# Side-chain edits in a minibinder against ribonuclease VapC

The binder covered a mostly helical surface of the bacterial ribonuclease VapC, where leucine and phenylalanine side chains lay among charged and polar ones. An adjoining loop added a proline, a phenylalanine and a methionine to the site. All structures and binding outcomes described here were computed from models of the complex, and none was measured.

Target sequence: MSGEFIDTNVFIYLFDETDEHKRNIAEQLIRSALETRSACISHQVVQETLNVVTRKLPFPMSAENAQRFLEQILAPLWRVMPSLALYRRGLDLQSRYGFSFYDALIVAAALESGCTRLYTEDLQHGQQIDGLVIENPFLTED

Starting binder, 85 residues: LSPVMIALLNKGESLARAAREEAEGSPLEGKYDALIASFERRAADFKARFFATSDPAEKKRLEDELRFAVRQLEALLMAKSIQNQ

Structure prediction before any mutation:
Amino acid sequence: MSGEFIDTNVFIYLFDETDEHKRNIAEQLIRSALETRSACISHQVVQETLNVVTRKLPFPMSAENAQRFLEQILAPLWRVMPSLALYRRGLDLQSRYGFSFYDALIVAAALESGCTRLYTEDLQHGQQIDGLVIENPFLTED
Amino acid sequence: LSPVMIALLNKGESLARAAREEAEGSPLEGKYDALIASFERRAADFKARFFATSDPAEKKRLEDELRFAVRQLEALLMAKSIQNQ
Repeated sequence: MSGEFIDTNVFIYLFDETDEHKRNIAEQLIRSALETRSACISHQVVQETLNVVTRKLPFPMSAENAQRFLEQILAPLWRVMPSLALYRRGLDLQSRYGFSFYDALIVAAALESGCTRLYTEDLQHGQQIDGLVIENPFLTED
Repeated sequence: LSPVMIALLNKGESLARAAREEAEGSPLEGKYDALIASFERRAADFKARFFATSDPAEKKRLEDELRFAVRQLEALLMAKSIQNQ
């Protein structure tokens, strides 16, 4: 019940050539997630990550390597599927917190999977939402 | 070869060797062979093309391409120790 949900931008930092510090943080987070099996992602994170690594990197992954990444890294963490309940919760969050629609769905997925922490760079660090704490793991101390 | 190319090639070789050694004699033996072989072929190609050109822009592009190939290899090998369990 105390899992961590991992947003797309954490996976993308694995391939960032300009910020070694953030790349190392992302690697540690994802490695720990795979070891503990307590972390979760959703279909949205899978879709967004695959789109980036096959279409938007300076040198995109081949189809074979993208399949390896899906099977070895993303699939073991994949817990949340599309559902009516997910979208109903997403719309509620959008209304209550003013998130963009897709951000609301990420937060909804984190809540749906029973996570208590959401790792992302794109939302307000420290914000609490229905027992979920948003954490930006890339923030430096002071 | 430039210092950048040498460092990248050495890092790629180190990653490949570590993955093969870790997988040897385990249920994962051979699992990463195709990935490593593909990288080794690309690295040899980058090296040959770097050696064959005098164009600074092409040399820079080859360095960038190799850098990304090494990064992709590193990411795809990230879970190897976990899967060995």

The starting binder met the target through its third helix. Binder D64, E65 and F68 gathered around target F59 in the loop, while binder R71, Q72 and A75 lay against target F15. Farther along, binder L76 touched target N65, R68 and F69, and binder M78 and I82 reached the helix bearing target R31. Each candidate was made from, and compared with, the best design up to that point, called the working design.

Candidate 1. In the R71M+Q83F variant, the binder's predicted hold on the target was weaker. Binder R71 had rested against target F15 and R23, despite sharing a positive charge with the latter, and binder Q83 had only grazed target Q72. The variant could not be placed reliably on the target, so its new contacts were unknown, and neither edit could be blamed alone. The starting binder remained the working design.

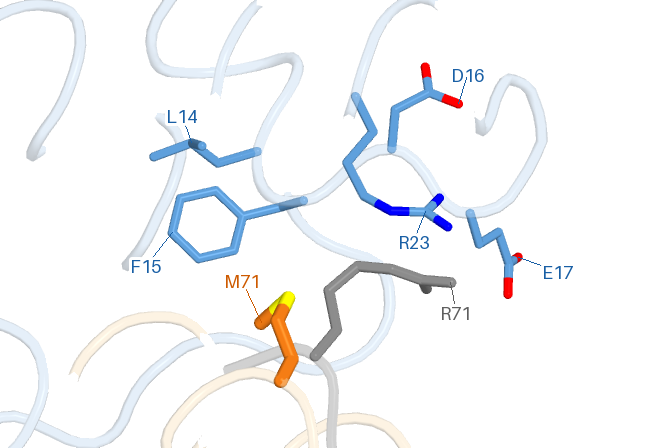
R71M laid onto the earlier design's pose near target L14, F15, E17 and R23, with the old side chain gray, the new one orange and target residues blue. Dashes in these pictures mark polar contacts in a single prediction; the text counts only contacts that most of the models share.

Candidate 2. A75I greatly improved predicted affinity for the target. Alanine at this third-helix position had touched only target F15, whereas isoleucine reached target L14, F15 and F69. The larger hydrocarbon side chain probably filled a hydrophobic space that a methyl group left open, shielding more nonpolar surface from water. That apparently outweighed a lost contact between binder M78 and target I30. A75I entered the working design.

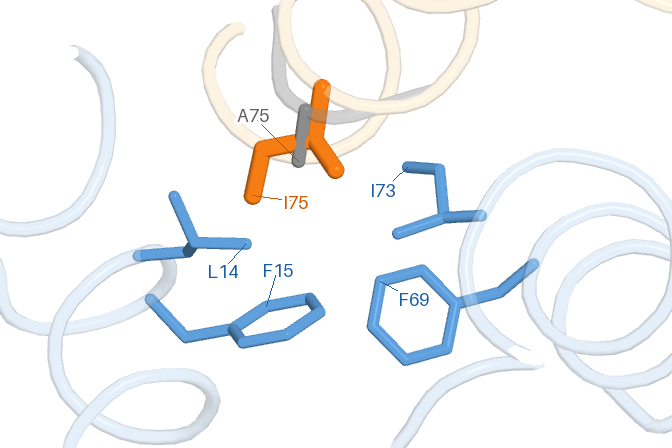
A75I with target L14, F15, F69 and I73.

Candidate 3. The binder was altered by I75Y, and its modelled grip was loosened sharply. Isoleucine had nestled against target L14, F15 and F69, but tyrosine found no lasting partner, and the binder sat differently on the target. A rigid ring tipped with a hydroxyl was probably too bulky or too polar for that space. The working design kept I75.

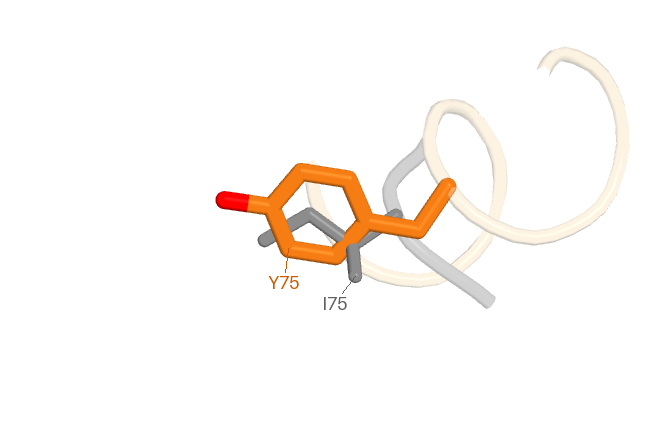
I75Y, with the old binder laid onto the new pose and no target residue close enough to draw.

Candidate 4. F68L seemed to hurt binding in the prediction. On the third helix, the binder's phenylalanine had spanned target loop residues E17, P58 and F59. Leucine kept E17 and F59 but lost P58. Aromatic rings often sit well against proline, so the smaller side chain probably lacked the reach and flat face that suited this spot, although it was still hydrophobic. F68 was retained.

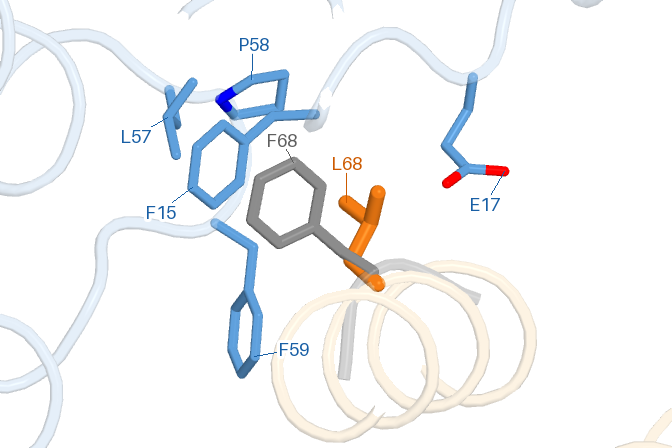
F68L with target F15, E17, L57, P58 and F59.

Candidate 5. With R61Y, the binder's computed hold on the target was essentially unchanged. Arginine, early in the third helix, had just brushed target F59, and tyrosine lay more fully against it. Pairing aromatic rings can be favorable, but here the closer contact brought no clear benefit. The edit was not carried forward.

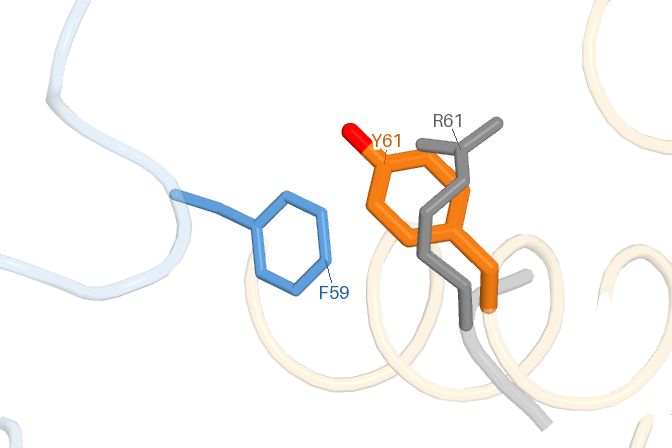
R61Y beside target F59.

Candidate 6. L35A+R67Y weakened predicted affinity. Binder L35, on the second helix, had leaned on target R68; alanine gave up that contact and showed a backbone hydrogen bond to target N65. On the third helix, tyrosine kept the arginine's contact with target E17 and added a hydrogen bond to target R23. The new bonds may not have repaid the loss of leucine packing or of a positive charge near E17, though the edits were not tested separately. Both were dropped.

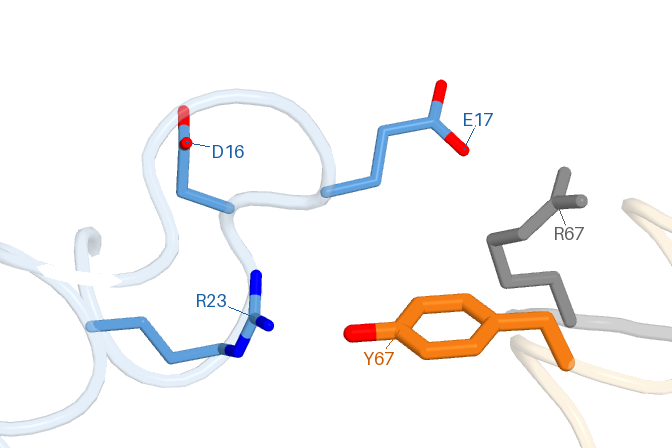
R67Y with target D16, E17 and R23.

Candidate 7. Altering the binder by R71Q loosened its predicted grip severely. In the working design, binder R71 donated a hydrogen bond to the backbone of target L14 and formed a salt bridge with target E27, while lying against target R23. The glutamine variant yielded no trustworthy placement. Being shorter and neutral, glutamine probably could not reproduce those bonds, which appeared to be worth any repulsion from R23. The same reasoning would fit the methionine in candidate 1. R71 stayed.

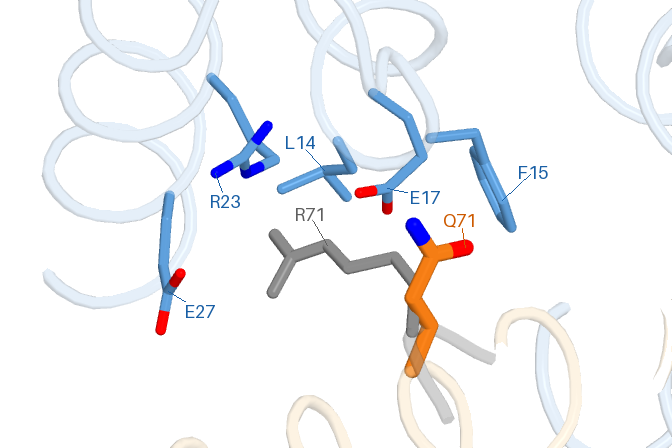
R71Q laid onto the earlier design's pose, with target L14, F15, E17, R23 and E27.

Candidate 8. Q72E+I75L appeared to help binding in the model. At binder position 72, glutamine had hydrogen-bonded to the backbone of target F59; glutamate bonded to target N65 instead and stayed against target M61. Leucine at binder position 75 kept target L14 and F15 but not F69, and binder L76 lost a contact with target M61. A carboxylate is a good acceptor for an asparagine amide, and leucine may have fitted the helix more comfortably than the beta-branched isoleucine, but the gain could not be assigned to either edit. Both joined the working design.

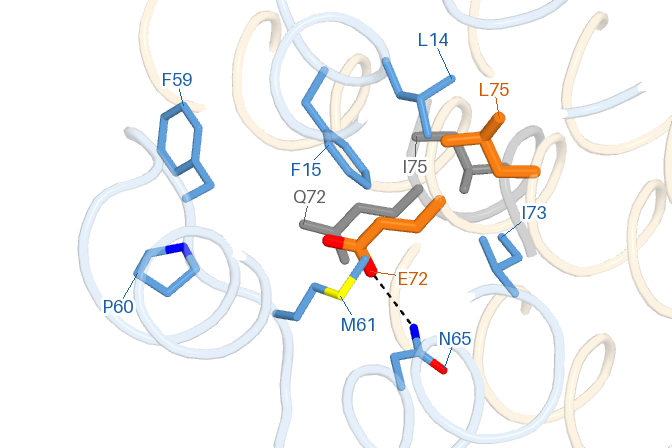
Q72E+I75L with target L14, F15, F59, M61 and N65.

Candidate 9. In the E72M+I82L variant, the binder's expected hold was far weaker. Methionine touched target F15, M61 and N65 but lacked the glutamate's hydrogen bond to N65. Near the end of the third helix, leucine kept the isoleucine's contacts with target L34 and E35 and lost target R31. Binder L76 also came away from target N65 and F69. The missing bond, the disturbed packing or both could have been responsible, and neither edit was kept.

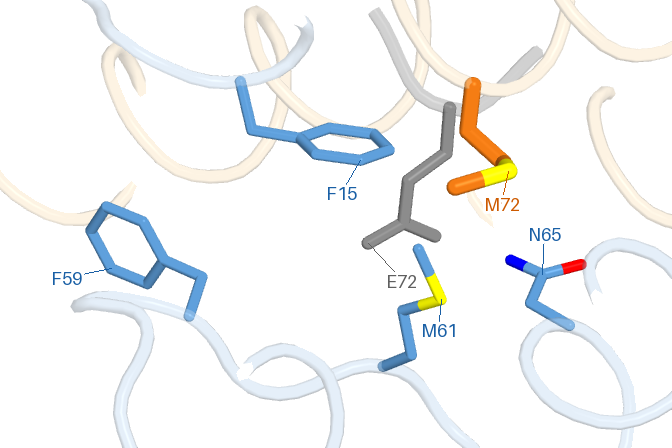
E72M with target F15, F59, M61 and N65.

Candidate 10. E65N greatly weakened computed affinity. Both the old and the new side chain lay against target F59, so the local contacts did not explain the result. Farther along the third helix, however, binder R71 lost its hydrogen bond to the target L14 backbone and its salt bridge with target E27. Asparagine favors helices less than glutamate does and may have disturbed how this one sat. The working design kept E65.

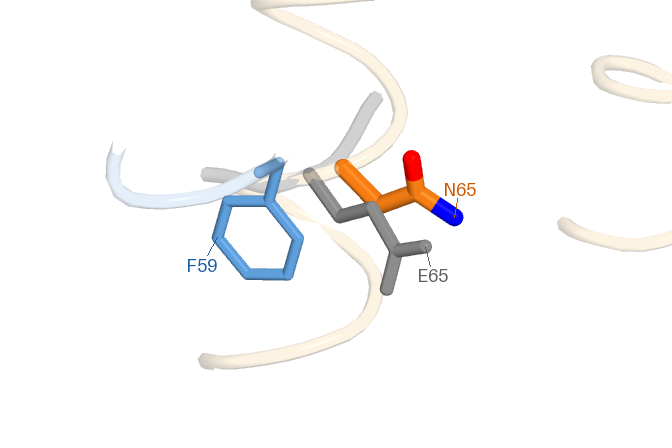
E65N beside target F59.

Candidate 11. The binder received E72D, and its modelled grip became much looser. Glutamate had lain along target M61 and hydrogen-bonded to target N65, whereas the aspartate variant gave no dependable arrangement to inspect. Aspartate carries the same charge on a side chain one carbon shorter, which suggested that charge alone was not enough. Reach, or glutamate's greater comfort in a helix, probably mattered too. E72 stayed.

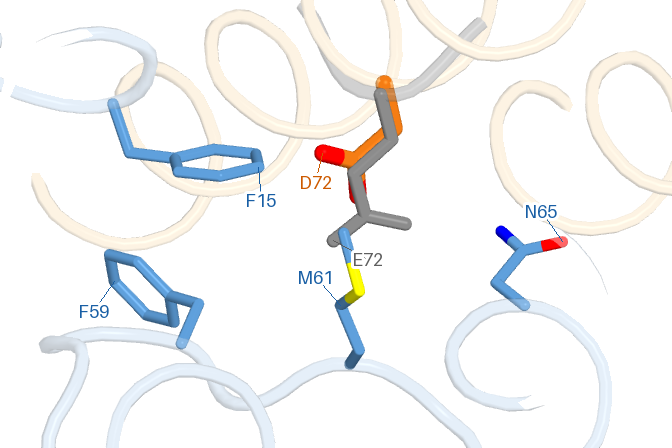
E72D laid onto the earlier design's pose, with target F15, F59, M61 and N65.

Candidate 12. D64M seemed neutral for predicted binding. Aspartate on the binder's third helix had touched target F59, and methionine touched both F59 and target E17. Because a short acid and a long nonpolar side chain served about equally well, this position probably contributed little that was specific. The working design was unchanged.

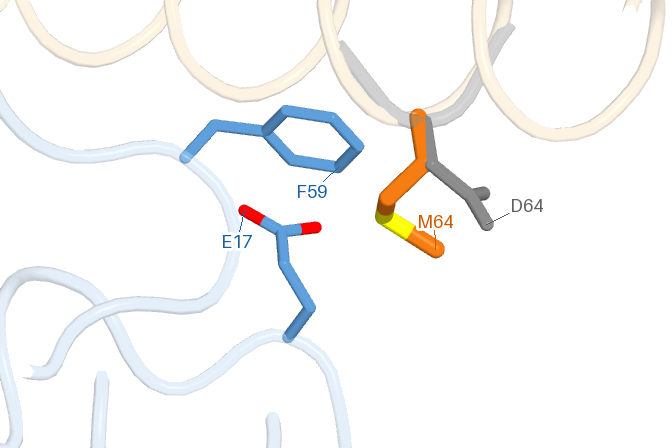
D64M with target E17 and F59.

Candidate 13. In the L75R variant, the binder's predicted hold was much weaker. Leucine's contacts with target L14 and F15 disappeared, arginine made no stable contact in their place, and the binder took a different pose. Burying a charge among hydrophobic side chains is costly, which probably made the original fit unfavorable. Together with the tyrosine result, this pointed to a site suited to medium-sized hydrocarbon side chains. L75 was retained.

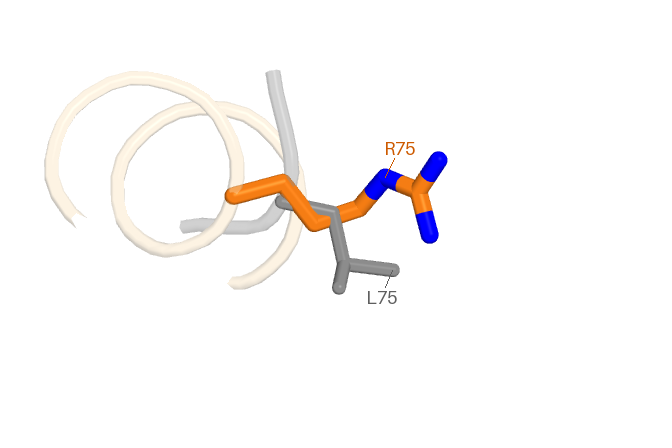
L75R, with the old binder laid onto the new pose and no target residue near enough to show.

Candidate 14. A34K+Q83V weakened expected affinity. On the second helix, alanine had only skimmed target R68, and lysine made similarly faint contact with target E64 and R68. At binder position 83, glutamine had rested on target Q72, while valine met target P76 instead. A positive charge near R68 or the loss of the glutamine contact might have hurt, but the paired edits left the cause open. Neither was carried forward.

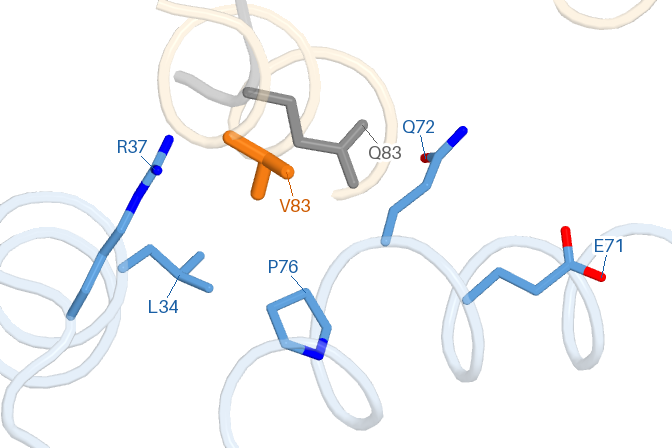
Q83V with target L34, R37, E71, Q72 and P76.

Candidate 15. The binder was altered by A34D, which left its computed grip about as it was. Where alanine had scarcely reached target R68, aspartate formed a salt bridge with it, but also came close to the negatively charged target E64. Attraction and repulsion may have roughly cancelled, a reason to read every salt bridge alongside its neighbors. The working design kept A34.

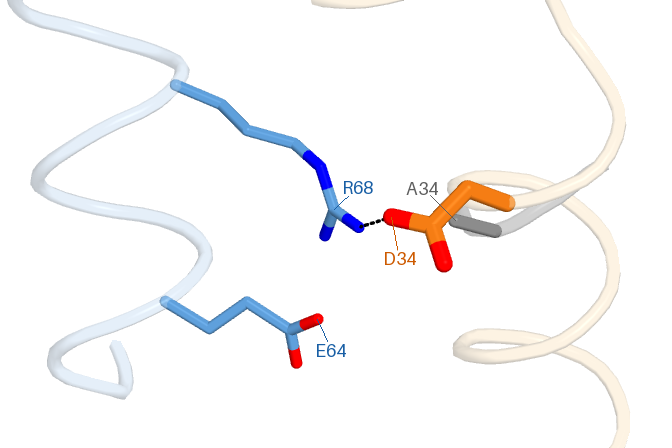
A34D with target E64 and R68.

Candidate 16. A7S appeared to make little difference to modelled binding. This position lay on the binder's first helix, and neither alanine nor serine made a persistent contact with the target. A neutral result was consistent with a small change away from the interface. The edit was set aside.

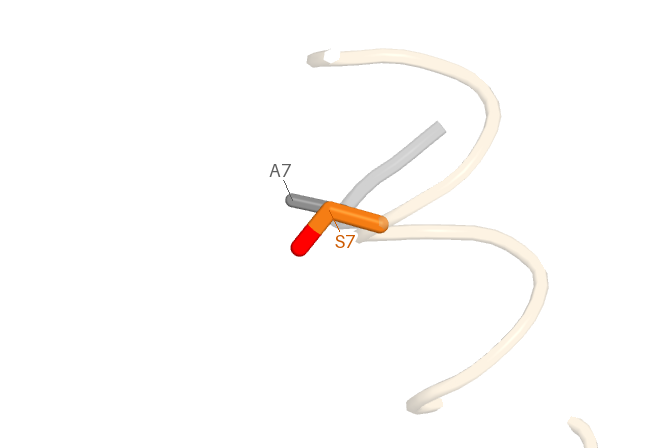
A7S, with no target residue close enough to draw.

Candidate 17. In the K80L variant, the binder's predicted hold on the target was stronger. Lysine and leucine, late in the third helix, both lay against target Q72, so a change of partner did not explain the gain. Leucine may have covered that surface without the cost of drawing a charged group partly out of water. Binder E74 also no longer sat close to target E27, which may have eased repulsion between the acids. K80L entered the working design.

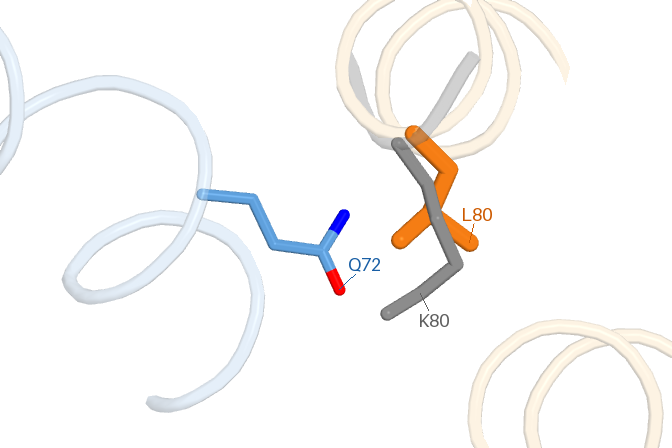
K80L beside target Q72.

Candidate 17 ranked best overall, with far better predicted binding than the starting binder and a confidently modelled interface. It differed from the start by Q72E+A75L+K80L.

Final sequence: LSPVMIALLNKGESLARAAREEAEGSPLEGKYDALIASFERRAADFKARFFATSDPAEKKRLEDELRFAVRELELLLMALSIQNQ

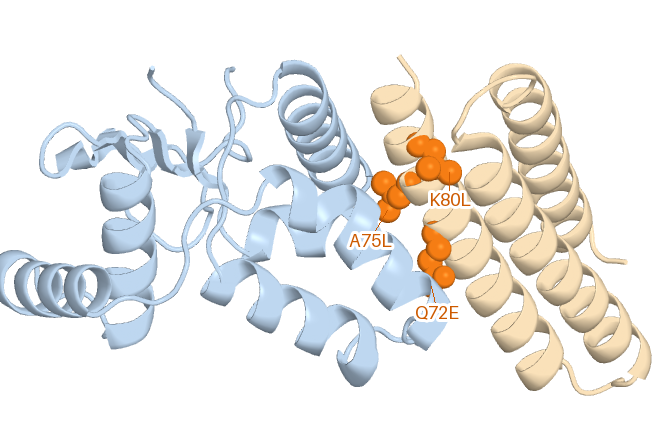
The whole final complex, with the target pale blue, the binder pale orange and the side chains that differ from the start as orange spheres.

Against this surface, the predictions favored a helix with a hydrophobic center and well-placed polar side chains beside it. Binder position 75 did best with leucine or isoleucine against target L14 and F15. Binder position 71 favored arginine, which reached both the target L14 backbone and target E27, and binder position 68 favored phenylalanine over leucine against target P58 and F59. The best designs had glutamate at binder position 72, bonded to target N65, although its advantage over glutamine was never isolated. Glutamate was also preferred to asparagine at binder position 65, and leucine to lysine at binder position 80. Binder L76 and I82 extended the packing, but neither was edited alone.

The predictions disfavored a tiny, bulky aromatic or charged side chain at binder position 75, a shortened acid at 72, and the loss of arginine at 71. They were largely indifferent to the single edits tried at binder positions 7, 34, 61 and 64, even where a contact was added, so a close fit at the center of the site appeared to matter more than extra contacts at its edge.